A nanobody against a Lactococcus fujiensis NAD(P)-binding domain-containing protein

A phenylalanine on a short helix is the landmark of this site on the NAD(P)-binding domain-containing protein from Lactococcus fujiensis. A histidine and a valine follow along the helix, and nearby lie a strand and an aspartate-bearing loop. All structures, and all gains, losses and ties described here, are estimated by computation rather than measured.

Target sequence: MKGAGMKILIVGAAGKIGRDLTQRILENTSWQLALLARNADGRIDLVSDRIQLISGDAYDPFICHVAAEGVDAVVITCQNGVILSYFLEQNVPLIAILACDVQRHEGFLQFKSAAACFDLLLENERVKYGKE

Starting nanobody: QVQLQQSGGGLVQAGGSLRLSCAASGRTFSTYPTGWFRQAPGKEREFVGGIFPIYGLITYADSVRGRFTISRDDAKATVYLQMNSLKPEDTAVYYCATEGITRIRGINVLEIIWGQGTQVTVSS

Structure prediction before any mutation:
């Protein structure tokens, strides 16, 4: 079993949804976070042993593939099919992406808010690791 | 920090082939991802392809798929880009890249480390 629970990549982590989700995760779980944003070290002022910052452009397939190494889930905080496609080709166990209208899709989940996304991640942990 | 030294490149006729090399300084190389990018004059740098050894992925941009091949030699800490069936539109400065980590205010920041660039010119 992983020593710190799940590892979550948040794409667009310096935006409103990314920051909200990060706070919820840090306050309520032991999970590890990878936070991808342009100029992440200049825009995200957090210090925690559970955080890694990744400075890069989410339109760059290289940084996205690097960022997703070893993660249990990727959260994409922008409604962008190109960025989504990078993670689909990589077989990330769970992919969640922001959407205006949540619909059922094969291969990824959609959410409308940080709170809804957090609930999806909690359910995934329960199913994957058998926790109650 | 890892440093990257590129070699190869030059002038080649359309339809020809060229092999680029990207050598890493003295670290364990087998787990480091390597990306290839290119930048033509007046254009943004674009991803060409990458090798991601931890999960065994090699991926290519659509524009080069089937013509370019990425391989590596762990003993030499070197990644290669074999470019076949070259076209004039492949003319660009080619860069290799890998991940690097810098500590800022007690937190690890991952960012891209770039090689110095290698010119490839494909004449018609």

Numbering is sequential along each chain. At the start, the nanobody's CDR1, CDR2 and framework gather around the target's Phe62 helix, while CDR3 pairs with the target strand at Leu53. Each step alters the reference, meaning the best nanobody so far, and is compared with it.

The first step is Y55G/I107P. In CDR2, Tyr55 lies against the target's Glu69 and hydrogen-bonds to Gln90 and the His65 backbone; in CDR3, Ile107 touches target Ile51 and Leu53. The variant underperforms in silico. Gly55 keeps no stable contact, and Pro107 settles against Leu46, Val47 and Leu53. Either the missing ring or a constrained CDR3 could be responsible.

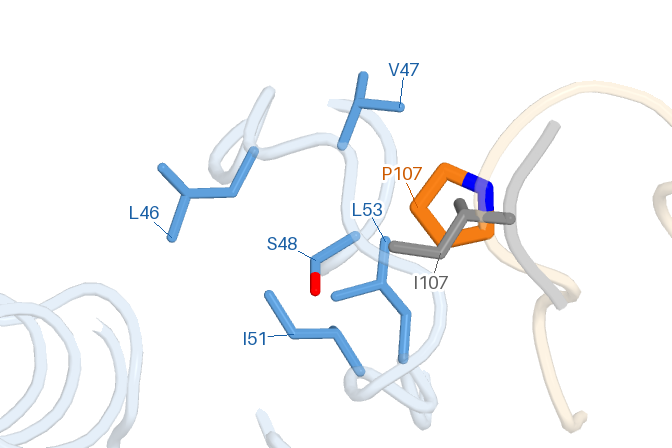
I107P near target Leu46, Val47, Ile51 and Leu53, with the old side chain gray, the new one orange and target residues blue. Here and below, any dashes link polar atoms that lie close in one sampled model; some don't hold up in repeat predictions, and the text doesn't count them.

P33R replaces a CDR1 proline that rests on the target's Phe62 and Val66. Predicted affinity decreases sharply. No reliable pose emerges, and a long, charged side chain probably fits badly against this hydrophobic patch.

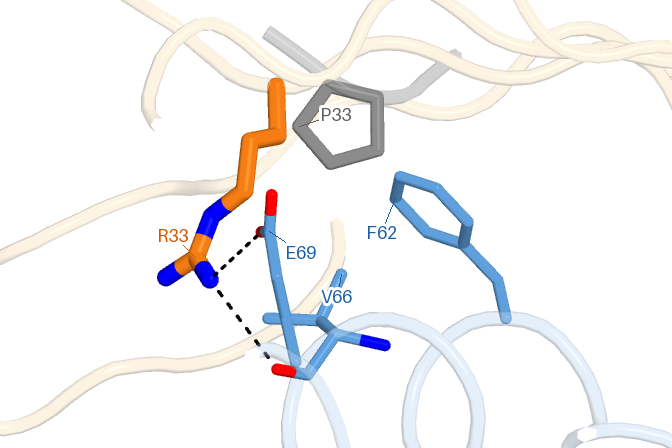
P33R with target Phe62, Val66 and Glu69.

Next, L57E changes a CDR2 leucine lying against target His65. The result is a poorer predicted binder. Glu57 only grazes His65, Glu89 and Gln90, and the nanobody's Tyr55 loses its hydrogen bonds. In this setting the acid seems to give up packing without finding a partner.

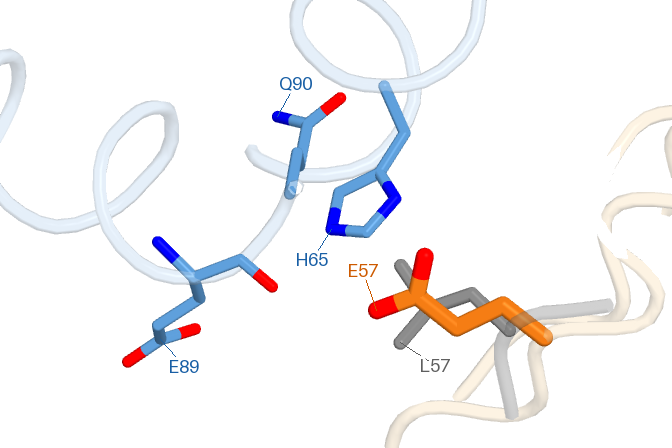
L57E with target His65, Glu89 and Gln90.

I107K alters the CDR3 isoleucine that touches target Ile51 and Leu53. Predicted affinity increases, and this becomes the reference. Lys107 still contacts Leu53, but also forms salt bridges with Asp41 and Asp45 and hydrogen-bonds to the backbone of Asp41 and Ile44. Lysine likely suits the spot because its hydrocarbon stem can pack while its amine reaches the acidic loop.

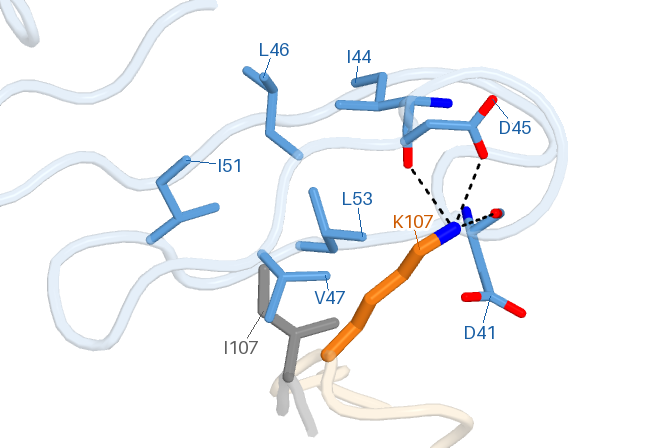
I107K with target Asp41, Ile44, Asp45 and Leu53.

F52L/P53S changes CDR2, where Phe52 covers the target's Phe62, His65, Val66 and Glu69, and Pro53 brushes Glu69. The pair underperforms by a wide margin in silico. Leu52 retains only His65, Ser53 stays peripheral, and framework Phe47 loses target Phe62. Leucine may be too small to span the helix face, though removing the proline could also loosen the loop.

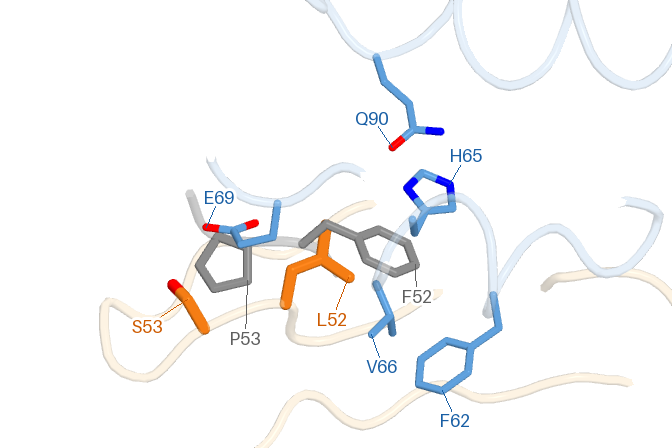
F52L/P53S with target Phe62, His65, Val66 and Glu69.

F52Y adds a hydroxyl to that same helix-covering ring. Predicted affinity is essentially unchanged, so the reference stays. Tyr52 contacts target Phe62 and His65 and hydrogen-bonds to the latter, while the nanobody's Thr59 loses its bond to target Glu89. Either aromatic ring appears to serve.

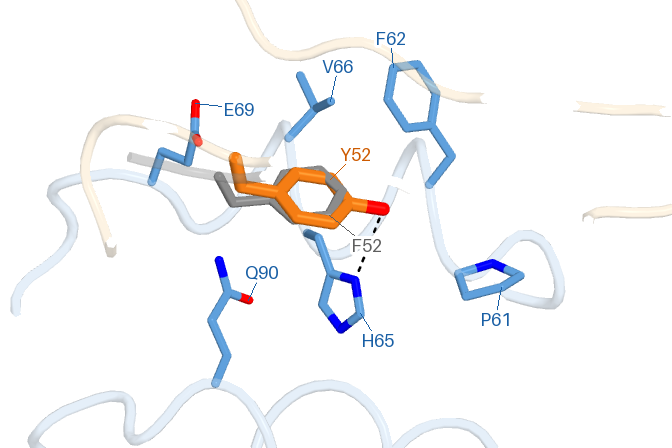
F52Y with target Phe62, His65 and Val66.

The following step is G35S/Y55R/G106I/N108S. Gly35 in CDR1 and Gly106 in CDR3 skim the target's Phe62 and Val47, respectively. Tyr55 now sits among target Glu69, Gly70, Gln90 and Pro93, and CDR3 Asn108 hydrogen-bonds through its backbone to Gln52 and Leu53. This is a much poorer predicted binder. Ser35 meets Phe62, Arg55 bonds to Gln90, Ile106 lies on Val47 and Ser48, and Ser108 keeps only the Leu53 bond. Losing Gln52 may matter, but the effects cannot be separated.

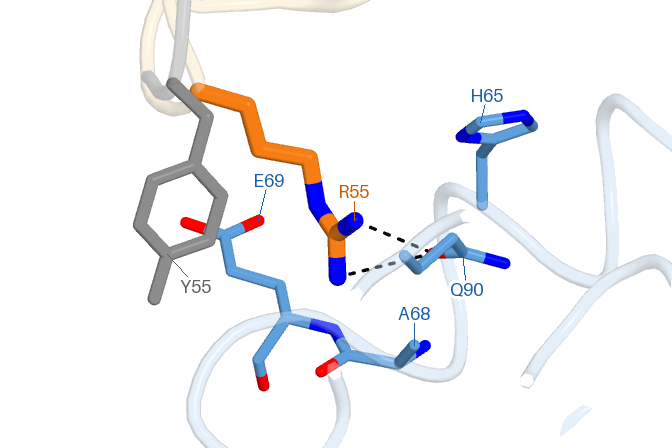
Y55R with target His65, Ala68, Glu69 and Gln90, the old binder laid onto the new pose.

G106Y/K107N replaces the glycine near target Val47 and the lysine bridging to Asp41 and Asp45. Predicted affinity decreases. Tyr106 leans on Val47, while Asn107 touches Leu53 and bonds to the Leu46 backbone. The shorter, neutral side chain forfeits the salt bridges, a plausible cost even though the nanobody's Arg105 picks up Asp45.

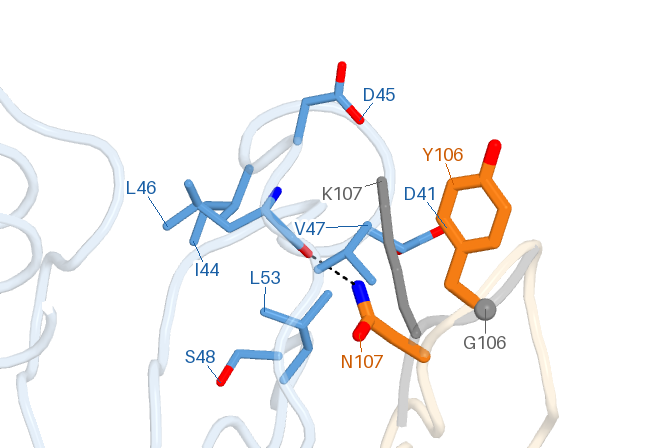
G106Y/K107N with target Asp41, Asp45, Leu46, Val47 and Leu53.

T34V/Y55R changes a CDR1 threonine at the fringe of target Phe62 and the tyrosine beside Glu69 and Gln90. In silico the variant is level with the reference and is not kept. Val34 remains marginal; Arg55 forms a salt bridge with Glu69 and hydrogen-bonds to Gln90 and the His65 backbone. These polar contacts may offset the lost ring, suggesting that arginine alone does not explain the earlier drop.

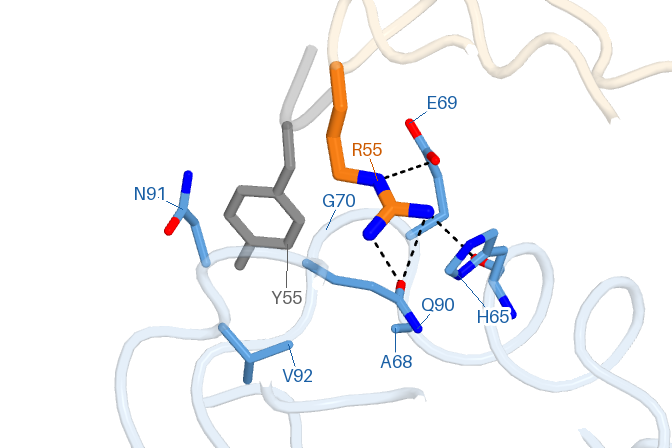
Y55R with target His65, Glu69 and Gln90.

In P53G/R103F/K107Q/L110D, Pro53 and CDR3 Arg103 have only glancing contacts, with target Glu69 and Asp49. Lys107 holds the acidic loop, and CDR3 Leu110 pairs with the target's Leu53 backbone while resting on Ile54 and Val66. Predicted affinity decreases steeply, and the complex cannot be modelled with confidence. Placing aspartate against hydrophobic residues and removing the lysine's charge are both plausible causes.

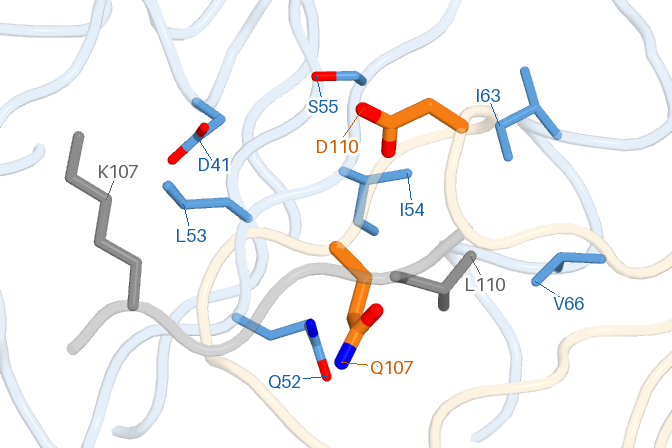
K107Q/L110D with target Asp41, Leu53, Ile54 and Val66, the variant laid onto the earlier design's pose.

Then comes T31S/F52Y/L57E/R105G. Thr31 in CDR1 has no lasting contact, Phe52 covers the target helix, Leu57 touches target His65, Glu89 and Gln90, and CDR3 Arg105 forms a salt bridge with Asp41. The combination outperforms the reference in silico and replaces it. Ser31 stays free, Tyr52 covers Phe62, His65 and Val66, and Gly105 merely brushes Val47. Glu57 now hydrogen-bonds to His65, despite the nearby negative charge of Glu69. Since L57E alone was unfavorable and F52Y neutral, context seems to matter, but no single substitution can be credited.

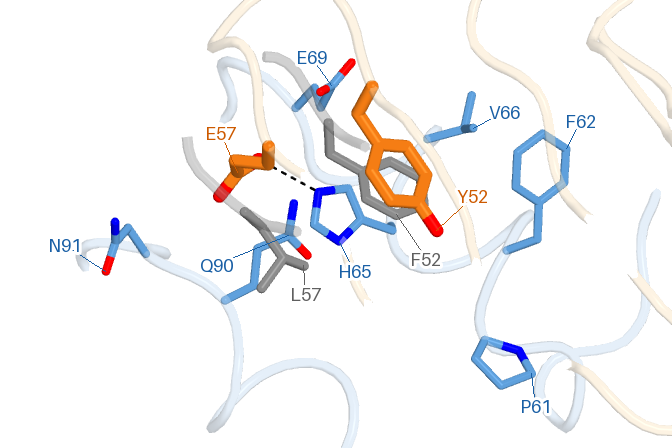
F52Y/L57E with target Phe62, His65, Val66 and Glu69.

P33S/K107Q replaces the proline on target Phe62 and Val66 and the lysine at the acidic loop. The variant is a poorer predicted binder. Ser33 keeps only Phe62, and Gln107 turns to Ile51, Leu53 and the Ser48 backbone, without salt bridges. Both losses could contribute.

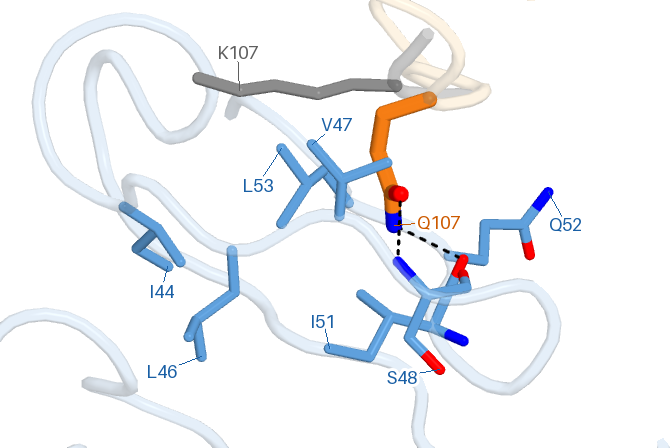
K107Q with target Ser48, Ile51 and Leu53.

N108M changes the asparagine whose backbone bonds to target Gln52 and Leu53. On its own it causes a large decrease in predicted affinity. Met108 retains the Leu53 bond but loses Gln52, as serine did, and the nanobody's Ile104 leaves target Asp41. Asparagine may help shape CDR3 against the strand, although the contacts explain the size of the drop only partly.

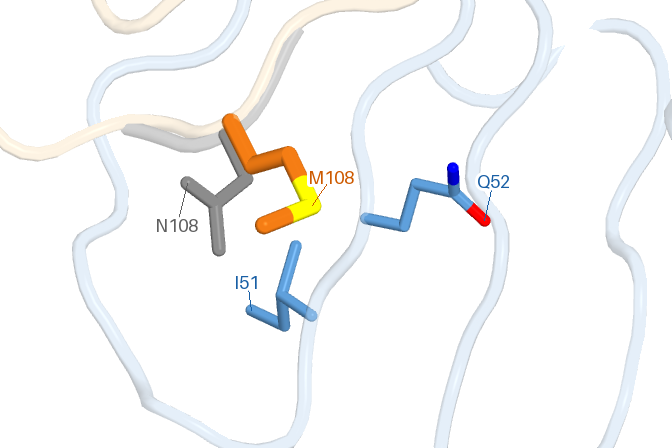
N108M with target Ile51 and Gln52.

I101Q/I112L involves CDR3 Ile101, which has no persistent contact, and Ile112, which sits on target Phe62 and Ile63. This is a better predicted binder and is carried forward. Gln101 gains a hydrogen bond to Gln52, and Leu112 keeps the same hydrophobic partners, although the nanobody's Leu110 loses Val66. The new bond or a better-fitting leucine could account for the gain.

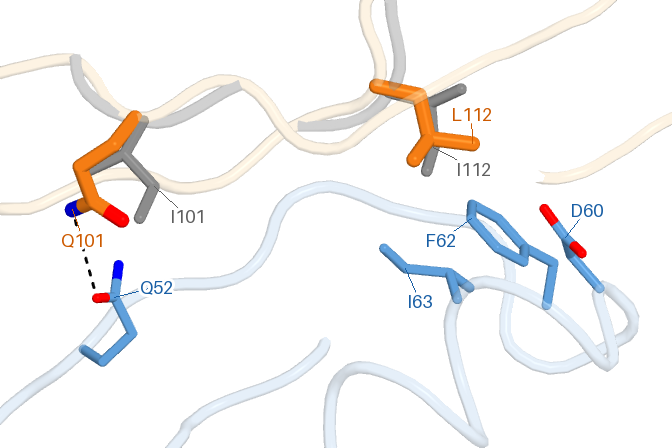
I101Q/I112L with target Gln52, Phe62 and Ile63.

Y52K/E57S/G105N/L112V changes the ring over the target helix, the glutamate bonded to His65, the glycine near Val47, and the leucine on Phe62 and Ile63. It underperforms heavily in silico. Lys52 trades helix coverage for a salt bridge with Glu69, Ser57 disengages, Asn105 stays marginal and Val112 keeps its partners. Framework Phe37 and Phe47 also lose contacts with target Asp60, Pro61 and Phe62, suggesting that the aromatic cluster has been disturbed.

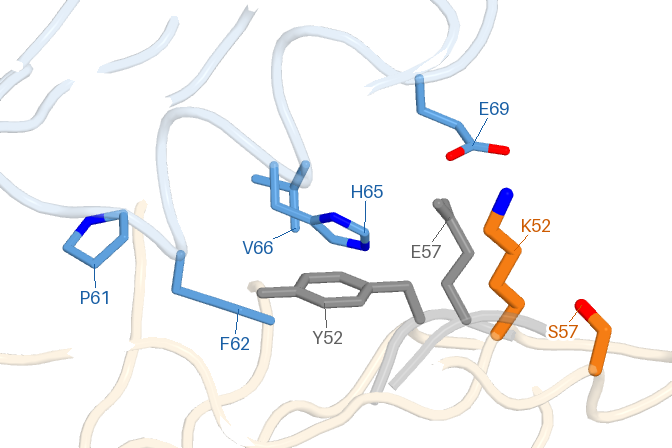
Y52K/E57S with target Phe62, His65, Val66 and Glu69.

G35D/L112F alters the glycine that skims target Phe62 and the leucine on Phe62 and Ile63. Predicted affinity decreases greatly, with no dependable pose. A buried charge, an oversized ring or both may crowd the space around Phe62.

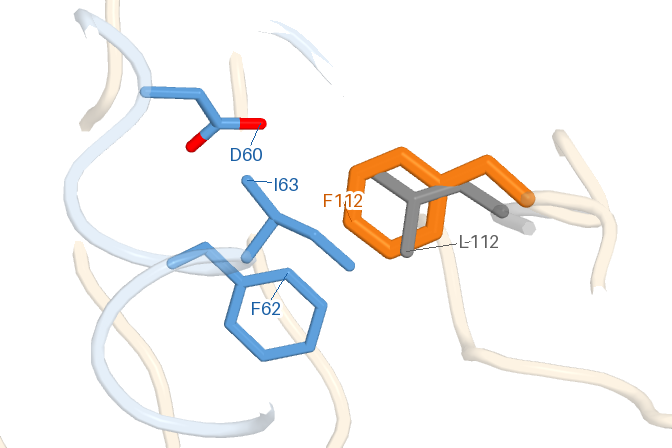
L112F with target Asp60, Phe62 and Ile63, the variant laid onto the earlier design's pose.

The best design overall carries T31S/F52Y/L57E/I101Q/R105G/I107K/I112L. It is a far better predicted binder than the start, and its modelled interface is confident.

Final nanobody: QVQLQQSGGGLVQAGGSLRLSCAASGRTFSSYPTGWFRQAPGKEREFVGGIYPIYGEITYADSVRGRFTISRDDAKATVYLQMNSLKPEDTAVYYCATEGQTRIGGKNVLELIWGQGTQVTVSS

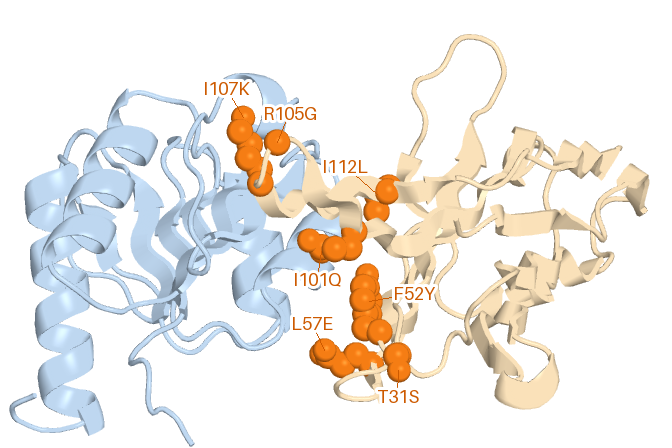
The final complex, with the target pale blue, the binder pale orange and side chains that differ from the start as orange spheres.

The predictions favor a close hydrophobic enclosure of the target's Phe62, supplied by the nanobody's Pro33, Phe37, Phe47, an aromatic ring at 52 and a medium-sized aliphatic residue at 112. Along the target strand, they favor CDR3 backbone pairing through Asn108 and Leu110, with Val109 and Leu110 providing hydrophobic packing. The target's Asp41 and Asp45 loop is best met by lysine at 107. Gln101 and Glu57 offer hydrogen bonds to target Gln52 and His65, but both succeed only in combinations, and Glu57 is unfavorable when introduced alone.

The predictions argue against arginine at nanobody position 33 and methionine at 108. With less certainty, because the substitutions come in groups, they also disfavor acids at 35 or 110, nonaromatic residues at 52, phenylalanine at 112, and neutral amides in place of Lys107.